# Designing a minibinder for a bacterial TrmH family RNA methyltransferase

Target sequence: MRPWPTENPPLIGIIDNIRSLHNVGAIFRSADGAGFGGLILCGITAQPPRAEIRKSALGAEDFVPWRYEKNTADAIKSSREAGYKIVALECNSSSKPLAEFMPGEKTALVTGNEFYGLNDEILQLCDEVRDLPMRGEKVSLNVSVAFGIAAYELAKHFDNK

Starting binder: SERLRRMRRELFDEMTEAAKEIGDEEGTDELYELYDRFIGADEDDEALVRRLARRLARLRARQ

All structures and binding changes here are computed predictions, not laboratory measurements.

## The binder's helices and the target's loops

Candidate 1 edits the starting binder, which is the initial reference (the best design so far). Binder Arg9 and Phe38 rest against target Tyr116, and binder Lys20 against target Asn71. Should we expect Arg9→Trp/Lys20→Thr/Phe38→Trp to leave binding intact, or change it?

Result: Predicted binding changes, much for the worse. The binder cannot be placed reliably. Two tryptophans may crowd target Tyr116, though no edit is tested alone.

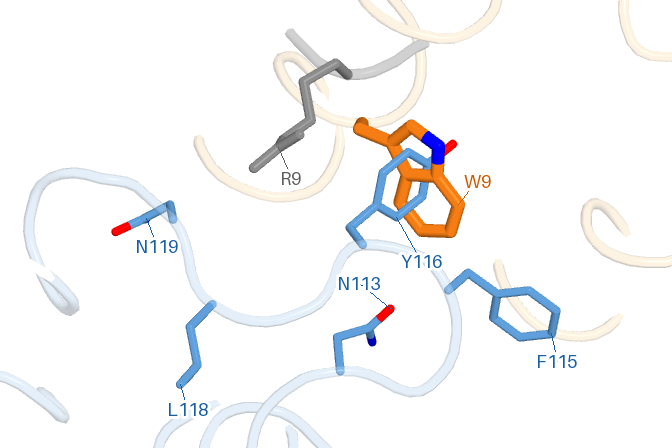
Arg9→Trp on the reference pose, with the old side chain gray, the new one orange, and target residues including Phe115 and Tyr116 blue. Each close-up shows one of several predicted models, with close polar atoms joined by dashes; a bond that most other predictions lack is treated as absent in the text.

Binder Thr28, in helix 2, has no lasting target contact. Is candidate 2, Thr28→Arg, predicted to gain or lose affinity?

Result: It gains predicted affinity and becomes the reference. Arg28 grazes target Tyr68 and Lys70, probably because its length spans a gap that threonine cannot.

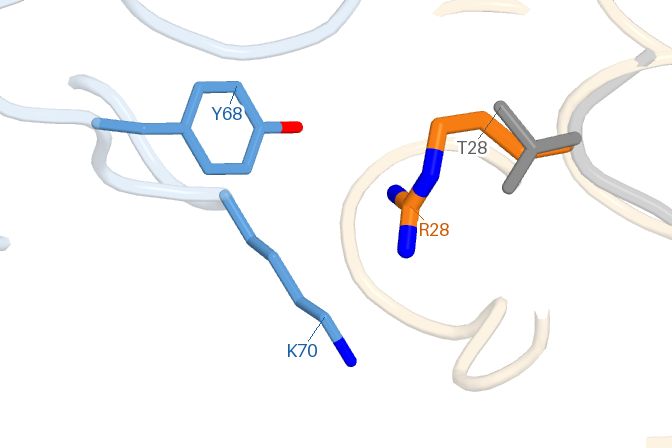
Thr28→Arg beside target Tyr68 and Lys70.

Binder Glu17 lies near the similarly charged target Glu121, Gly23 brushes target Lys70, and Leu31 leans on target Ile44. Would candidate 3, Glu17→Gln/Gly23→Ser/Leu31→Asp, be expected to bind more weakly than the reference, or more strongly?

Result: Far more weakly, by prediction, with no dependable placement. Putting a charge against hydrophobic target Ile44 plausibly outweighs any relief from repulsion.

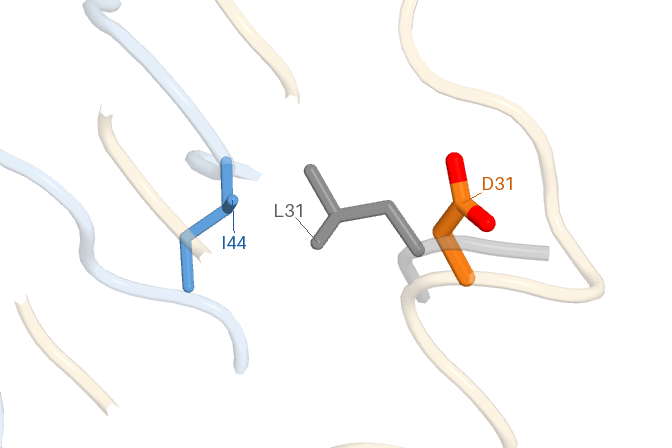
Leu31→Asp on the reference pose, beside target Ile44.

Binder Tyr35 lies against target Arg19 and Ile44 and hydrogen-bonds to target Asn113. Candidate 4 edits it along with Glu17, near target Glu121, and Arg28, near target Tyr68 and Lys70. Should we expect Glu17→Asp/Arg28→Gln/Tyr35→Phe to preserve binding, or alter it?

Result: Computed binding worsens sharply, and no clear arrangement emerges. Losing the tyrosine hydroxyl and the arginine's reach may both contribute.

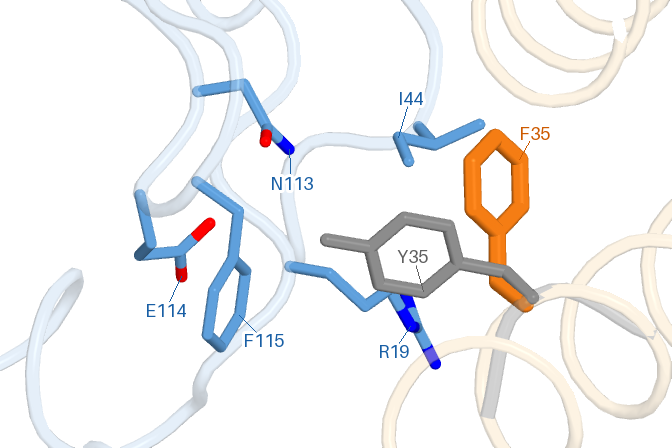
Tyr35→Phe on the reference pose, near target Arg19, Ile44 and Asn113.

## Helix 1 and its surroundings

Binder Arg8 skims target Tyr116, which Phe38 presses against; Ala19 sits on target Gly43, and Gly23 brushes target Lys70. Does candidate 5, Arg8→Asn/Ala19→Leu/Gly23→Lys/Phe38→Glu, gain or lose modelled affinity?

Result: It loses a great deal of modelled affinity and has no reliable pose. Leucine may be too bulky, lysine may repel target Lys70, and glutamate gives up aromatic packing.

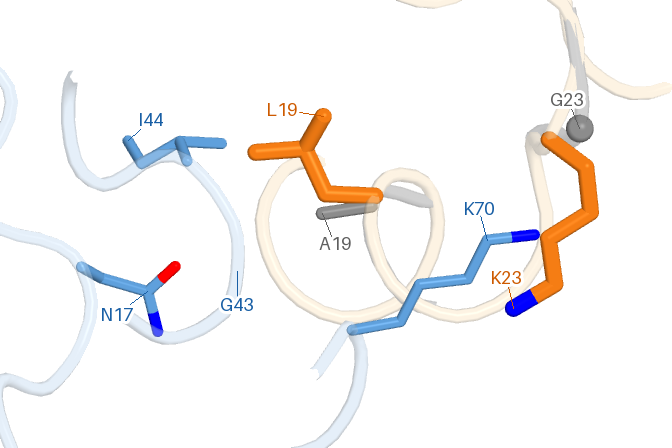
Ala19→Leu/Gly23→Lys on the reference pose, near target Gly43 and Lys70.

Binder Phe12 contacts target Asn113 and Tyr116, and Thr16 meets target Asn17. Binder Lys20 touches target Asn71 and, in this reference, forms a salt bridge with target Glu121. Is candidate 6, Phe12→Tyr/Thr16→Asp/Lys20→Ala, predicted to bind more weakly or more strongly?

Result: More weakly, by prediction. In a changed pose, Tyr12 hydrogen-bonds to target Arg19 and Asn113 and lies against target Arg19, Phe115 and Tyr116. Asp16 forms a salt bridge with target Arg19, while Ala20 has no stable contact. The new bonds apparently fail to make up for the lost arrangement.

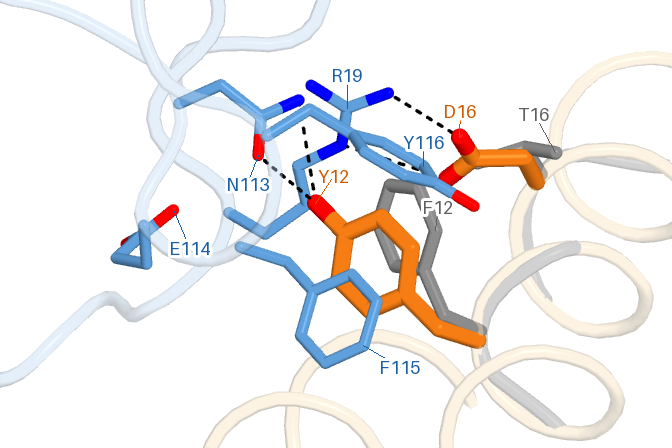
Phe12→Tyr/Thr16→Asp near target Arg19, Asn113 and Tyr116.

Binder Arg5 and Glu26 have no steady partners on the target, whereas Phe12 meets target Asn113 and Tyr116. Should we expect candidate 7, Arg5→Ala/Phe12→Tyr/Glu26→Ala, to leave binding intact, or change it?

Result: Predicted binding changes for the better, making this the reference. Tyr12 keeps the same partners and neither alanine gains any, so these contacts do not explain the improvement.

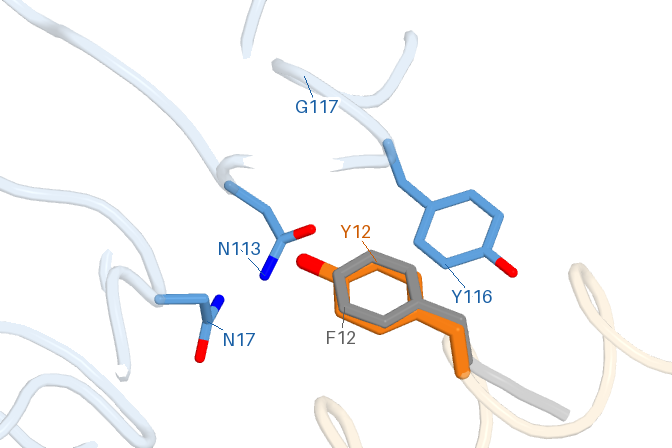
Phe12→Tyr near target Asn113 and Tyr116.

## Around target Gly43, Tyr68 and Lys70

Binder Arg28 now lies against target Tyr68, hydrogen-bonding to it and to the backbone of target Gly43. Is candidate 8, Arg28→Gln, predicted to gain or lose affinity?

Result: Predicted affinity falls steeply. Gln28 holds no lasting contact. This lone edit suggests that a shorter, neutral amide cannot replace arginine's far-reaching hydrogen-bond donors.

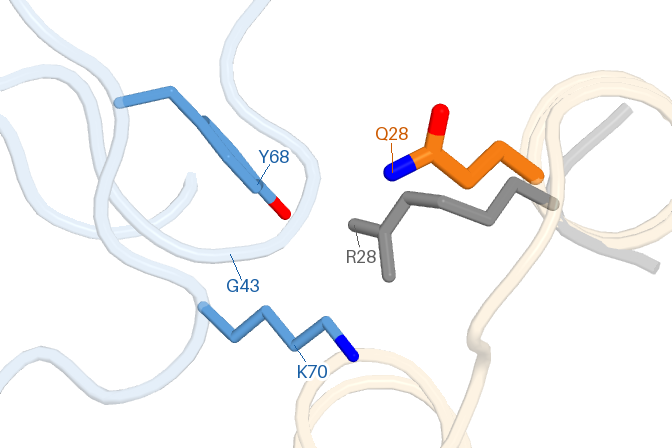
Arg28→Gln near target Gly43, Tyr68 and Lys70.

Binder Glu21 and Gly23 only graze target Lys70, while Glu14 and Leu48 lack stable target contacts. Would candidate 9, Glu14→Gln/Glu21→Val/Gly23→Asp/Leu48→Ala, be expected to bind more weakly or more strongly?

Result: More strongly, by prediction, and it becomes the reference. Asp23, in the binder's loop, forms a salt bridge with target Lys70. Val21 still only grazes that lysine, and Gln14 and Ala48 gain no partners. The charge pair is the likeliest explanation, but it is not isolated.

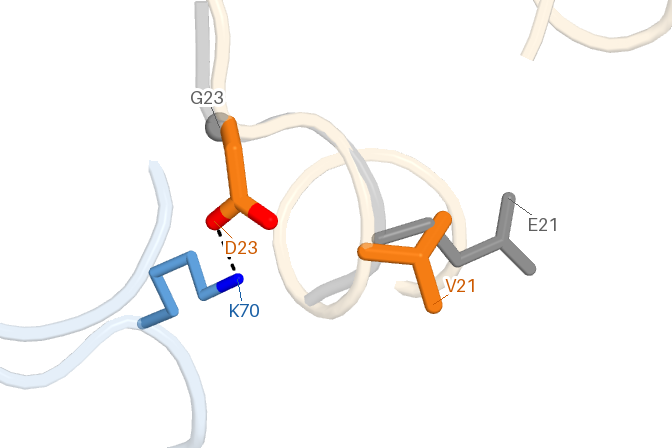
Glu21→Val/Gly23→Asp beside target Lys70.

Binder Arg28 keeps its hydrogen bonds to target Gly43 and Tyr68 in this reference. Should we expect Arg28→Gln, repeated as candidate 10, to preserve binding, or alter it?

Result: Computed binding worsens, and Gln28 again makes no steady contact. The drop is smaller than before, perhaps because Asp23 helps hold this region in place.

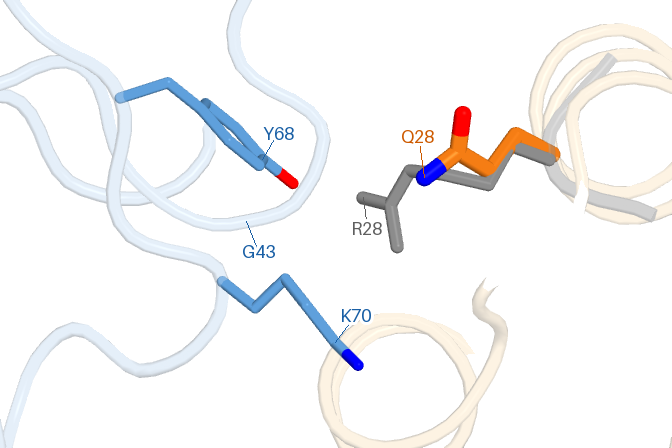
Arg28→Gln with target Gly43, Tyr68 and Lys70.

Binder Ala19 sits on target Gly43, Asp23 pairs with target Lys70, and Phe38 meets target Tyr116. Does candidate 11, Ala19→Thr/Asp23→Glu/Phe38→Met, gain or lose modelled affinity?

Result: Modelled affinity drops greatly, and the placement is uncertain. Shape may matter here: threonine adds a branch, glutamate adds length, and methionine lacks a flat ring.

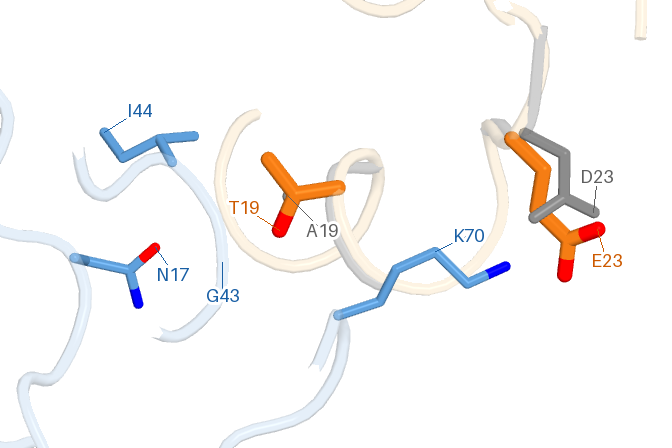
Ala19→Thr/Asp23→Glu on the reference pose, near target Gly43 and Lys70.

## Target Phe115, Tyr116 and the wider interface

Binder Ala19 touches target Gly43, and Tyr35 engages target Arg19, Ile44 and Asn113. Binder Phe38 and Ile39 rest on target Tyr116 and Phe115, respectively. Is candidate 12, Ala19→Glu/Tyr35→His/Phe38→Arg/Ile39→Lys, predicted to bind more weakly or more strongly?

Result: Far more weakly, by prediction, with no trustworthy pose. Charged groups are costly to bury and probably suit these packing sites poorly.

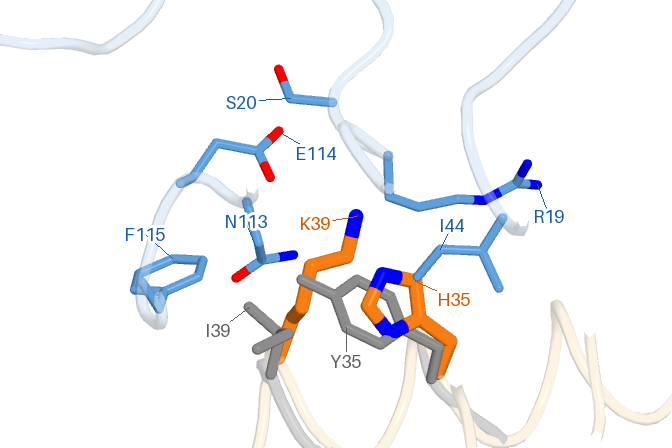
Tyr35→His/Ile39→Lys on the reference pose, near target Arg19, Asn113 and Phe115.

Binder Tyr12 contacts target Asn113 and Tyr116, Gln14 has no steady partner, and Arg28 bonds to target Gly43 and Tyr68. Should we expect candidate 13, Tyr12→Phe/Gln14→Arg/Arg28→Lys, to leave binding intact, or change it?

Result: Predicted binding changes, much for the worse. Phe12 keeps the packing, but neither Arg14 nor Lys28 holds a contact, and binder Lys20 loses its salt bridge to target Glu121. Positive charge alone seems insufficient at position 28, though the other edits may contribute.

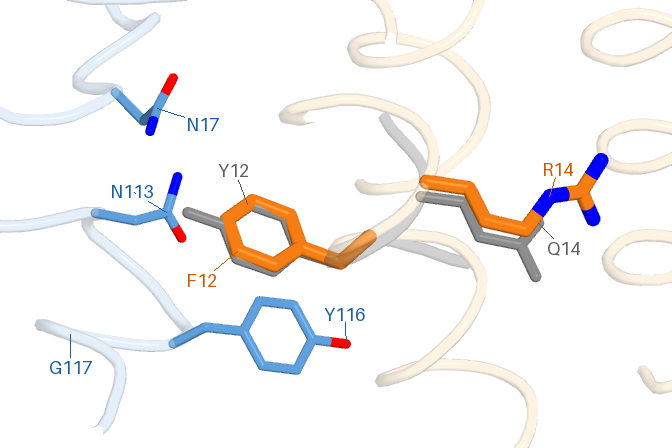
Tyr12→Phe/Gln14→Arg with target Asn113 and Tyr116.

Binder Tyr12 meets target Asn113 and Tyr116, and Lys20 engages target Asn71 and Glu121. Binder Val21 skims target Lys70, and Ile39 touches target Phe115. Is candidate 14, Tyr12→Arg/Lys20→Arg/Val21→Gly/Ile39→Thr, predicted to gain or lose affinity?

Result: It loses predicted affinity heavily and cannot be positioned with confidence. Reduced hydrophobic packing and a helix loosened by glycine are possible causes.

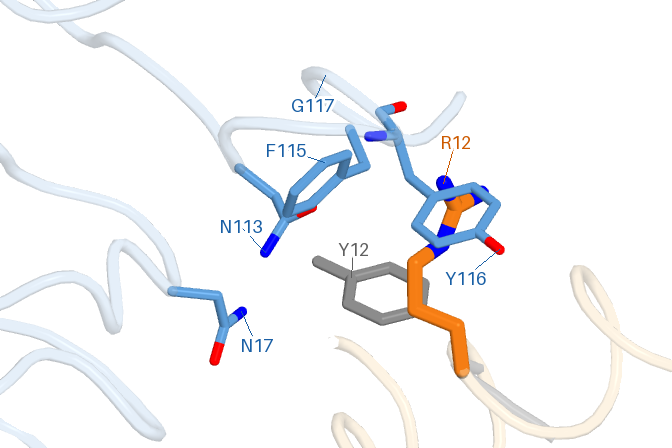
Tyr12→Arg on the reference pose, near target Asn113 and Tyr116.

Binder Arg9 lies on target Tyr116, Thr16 on target Asn17, and Ile39 on target Phe115, while Lys20 engages target Asn71 and Glu121. Would candidate 15, Arg9→Met/Thr16→Asn/Lys20→Asp/Ile39→Trp, be expected to bind more weakly or more strongly?

Result: Far more weakly, by prediction, and in a different pose. Met9 touches target Phe115, Trp39 touches target Glu114 and Phe115, and Asn16 hydrogen-bonds to target Arg19. Asp20 has no stable partner. Charge reversal near target Glu121 and tryptophan's bulk may displace the binder.

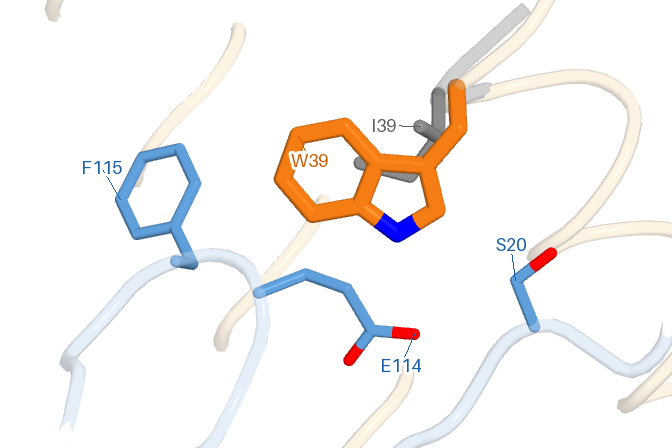
Ile39→Trp near target Glu114 and Phe115.

Binder Tyr12 rests on target Asn113 and Tyr116, and Ala19 on target Gly43. Binder Lys20 and Asp23 pair with target Glu121 and Lys70, respectively. Should we expect candidate 16, Tyr12→Gln/Ala19→Tyr/Lys20→Glu/Asp23→Glu, to preserve binding, or alter it?

Result: Computed binding worsens greatly, with no settled placement. Crowding at target Gly43 and repulsion from target Glu121 are plausible reasons.

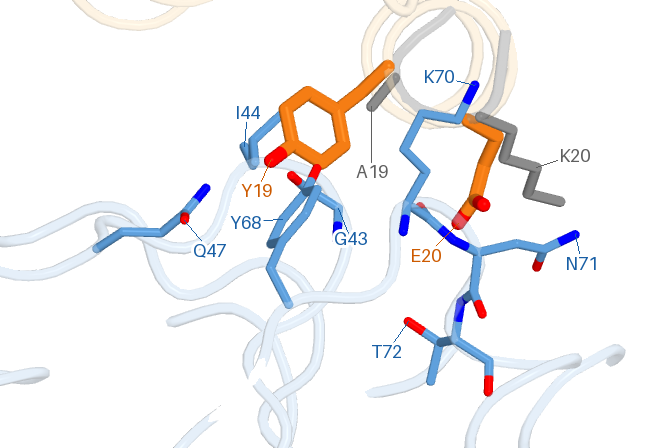
Ala19→Tyr/Lys20→Glu on the reference pose, near target Gly43, Tyr68 and Asn71.

## The whole interface

Candidate 9 is the best overall, with a confidently modelled interface and far better predicted binding than the start. It carries Arg5→Ala/Phe12→Tyr/Glu14→Gln/Glu21→Val/Gly23→Asp/Glu26→Ala/Thr28→Arg/Leu48→Ala.

Final binder: SERLARMRRELYDQMTEAAKVIDDEAGRDELYELYDRFIGADEDDEAAVRRLARRLARLRARQ

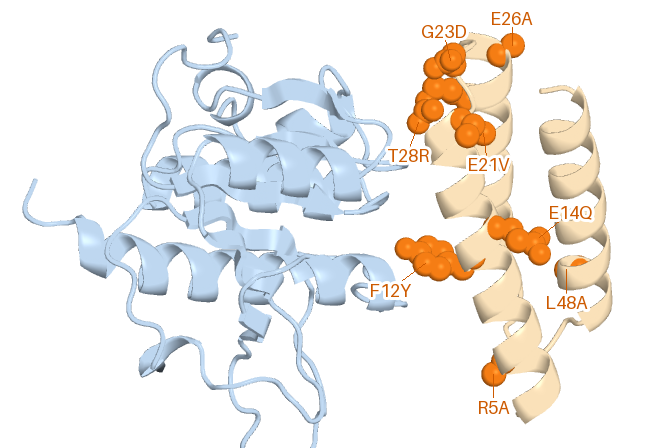
The final complex, with the target pale blue, the binder pale orange, and side chains that differ from the start as orange spheres.

The predictions most clearly favor arginine at binder position 28, reaching target Tyr68 and the Gly43 backbone. It is the only position edited alone, so other preferences are less certain.

They also favor complementary charges: binder Asp23 with target Lys70, and binder Lys20 with target Glu121. Binder Asp36 pairs with target Arg19 but is untested.

For packing, the favored binder has aromatic rings at positions 12 and 38, plus Arg9, against target Tyr116, and Ile39 against target Phe115. Binder Leu31, Tyr32 and Tyr35 cover target Ile44, with Tyr35 also hydrogen-bonding to target Asn113. Compact binder Thr16 and Ala19 fit against target Asn17 and Gly43, respectively.

The predictions argue against replacing binder Arg28 with glutamine or lysine, enlarging Ala19, removing or reversing the charge of Lys20, and putting charges at the hydrophobic packing sites.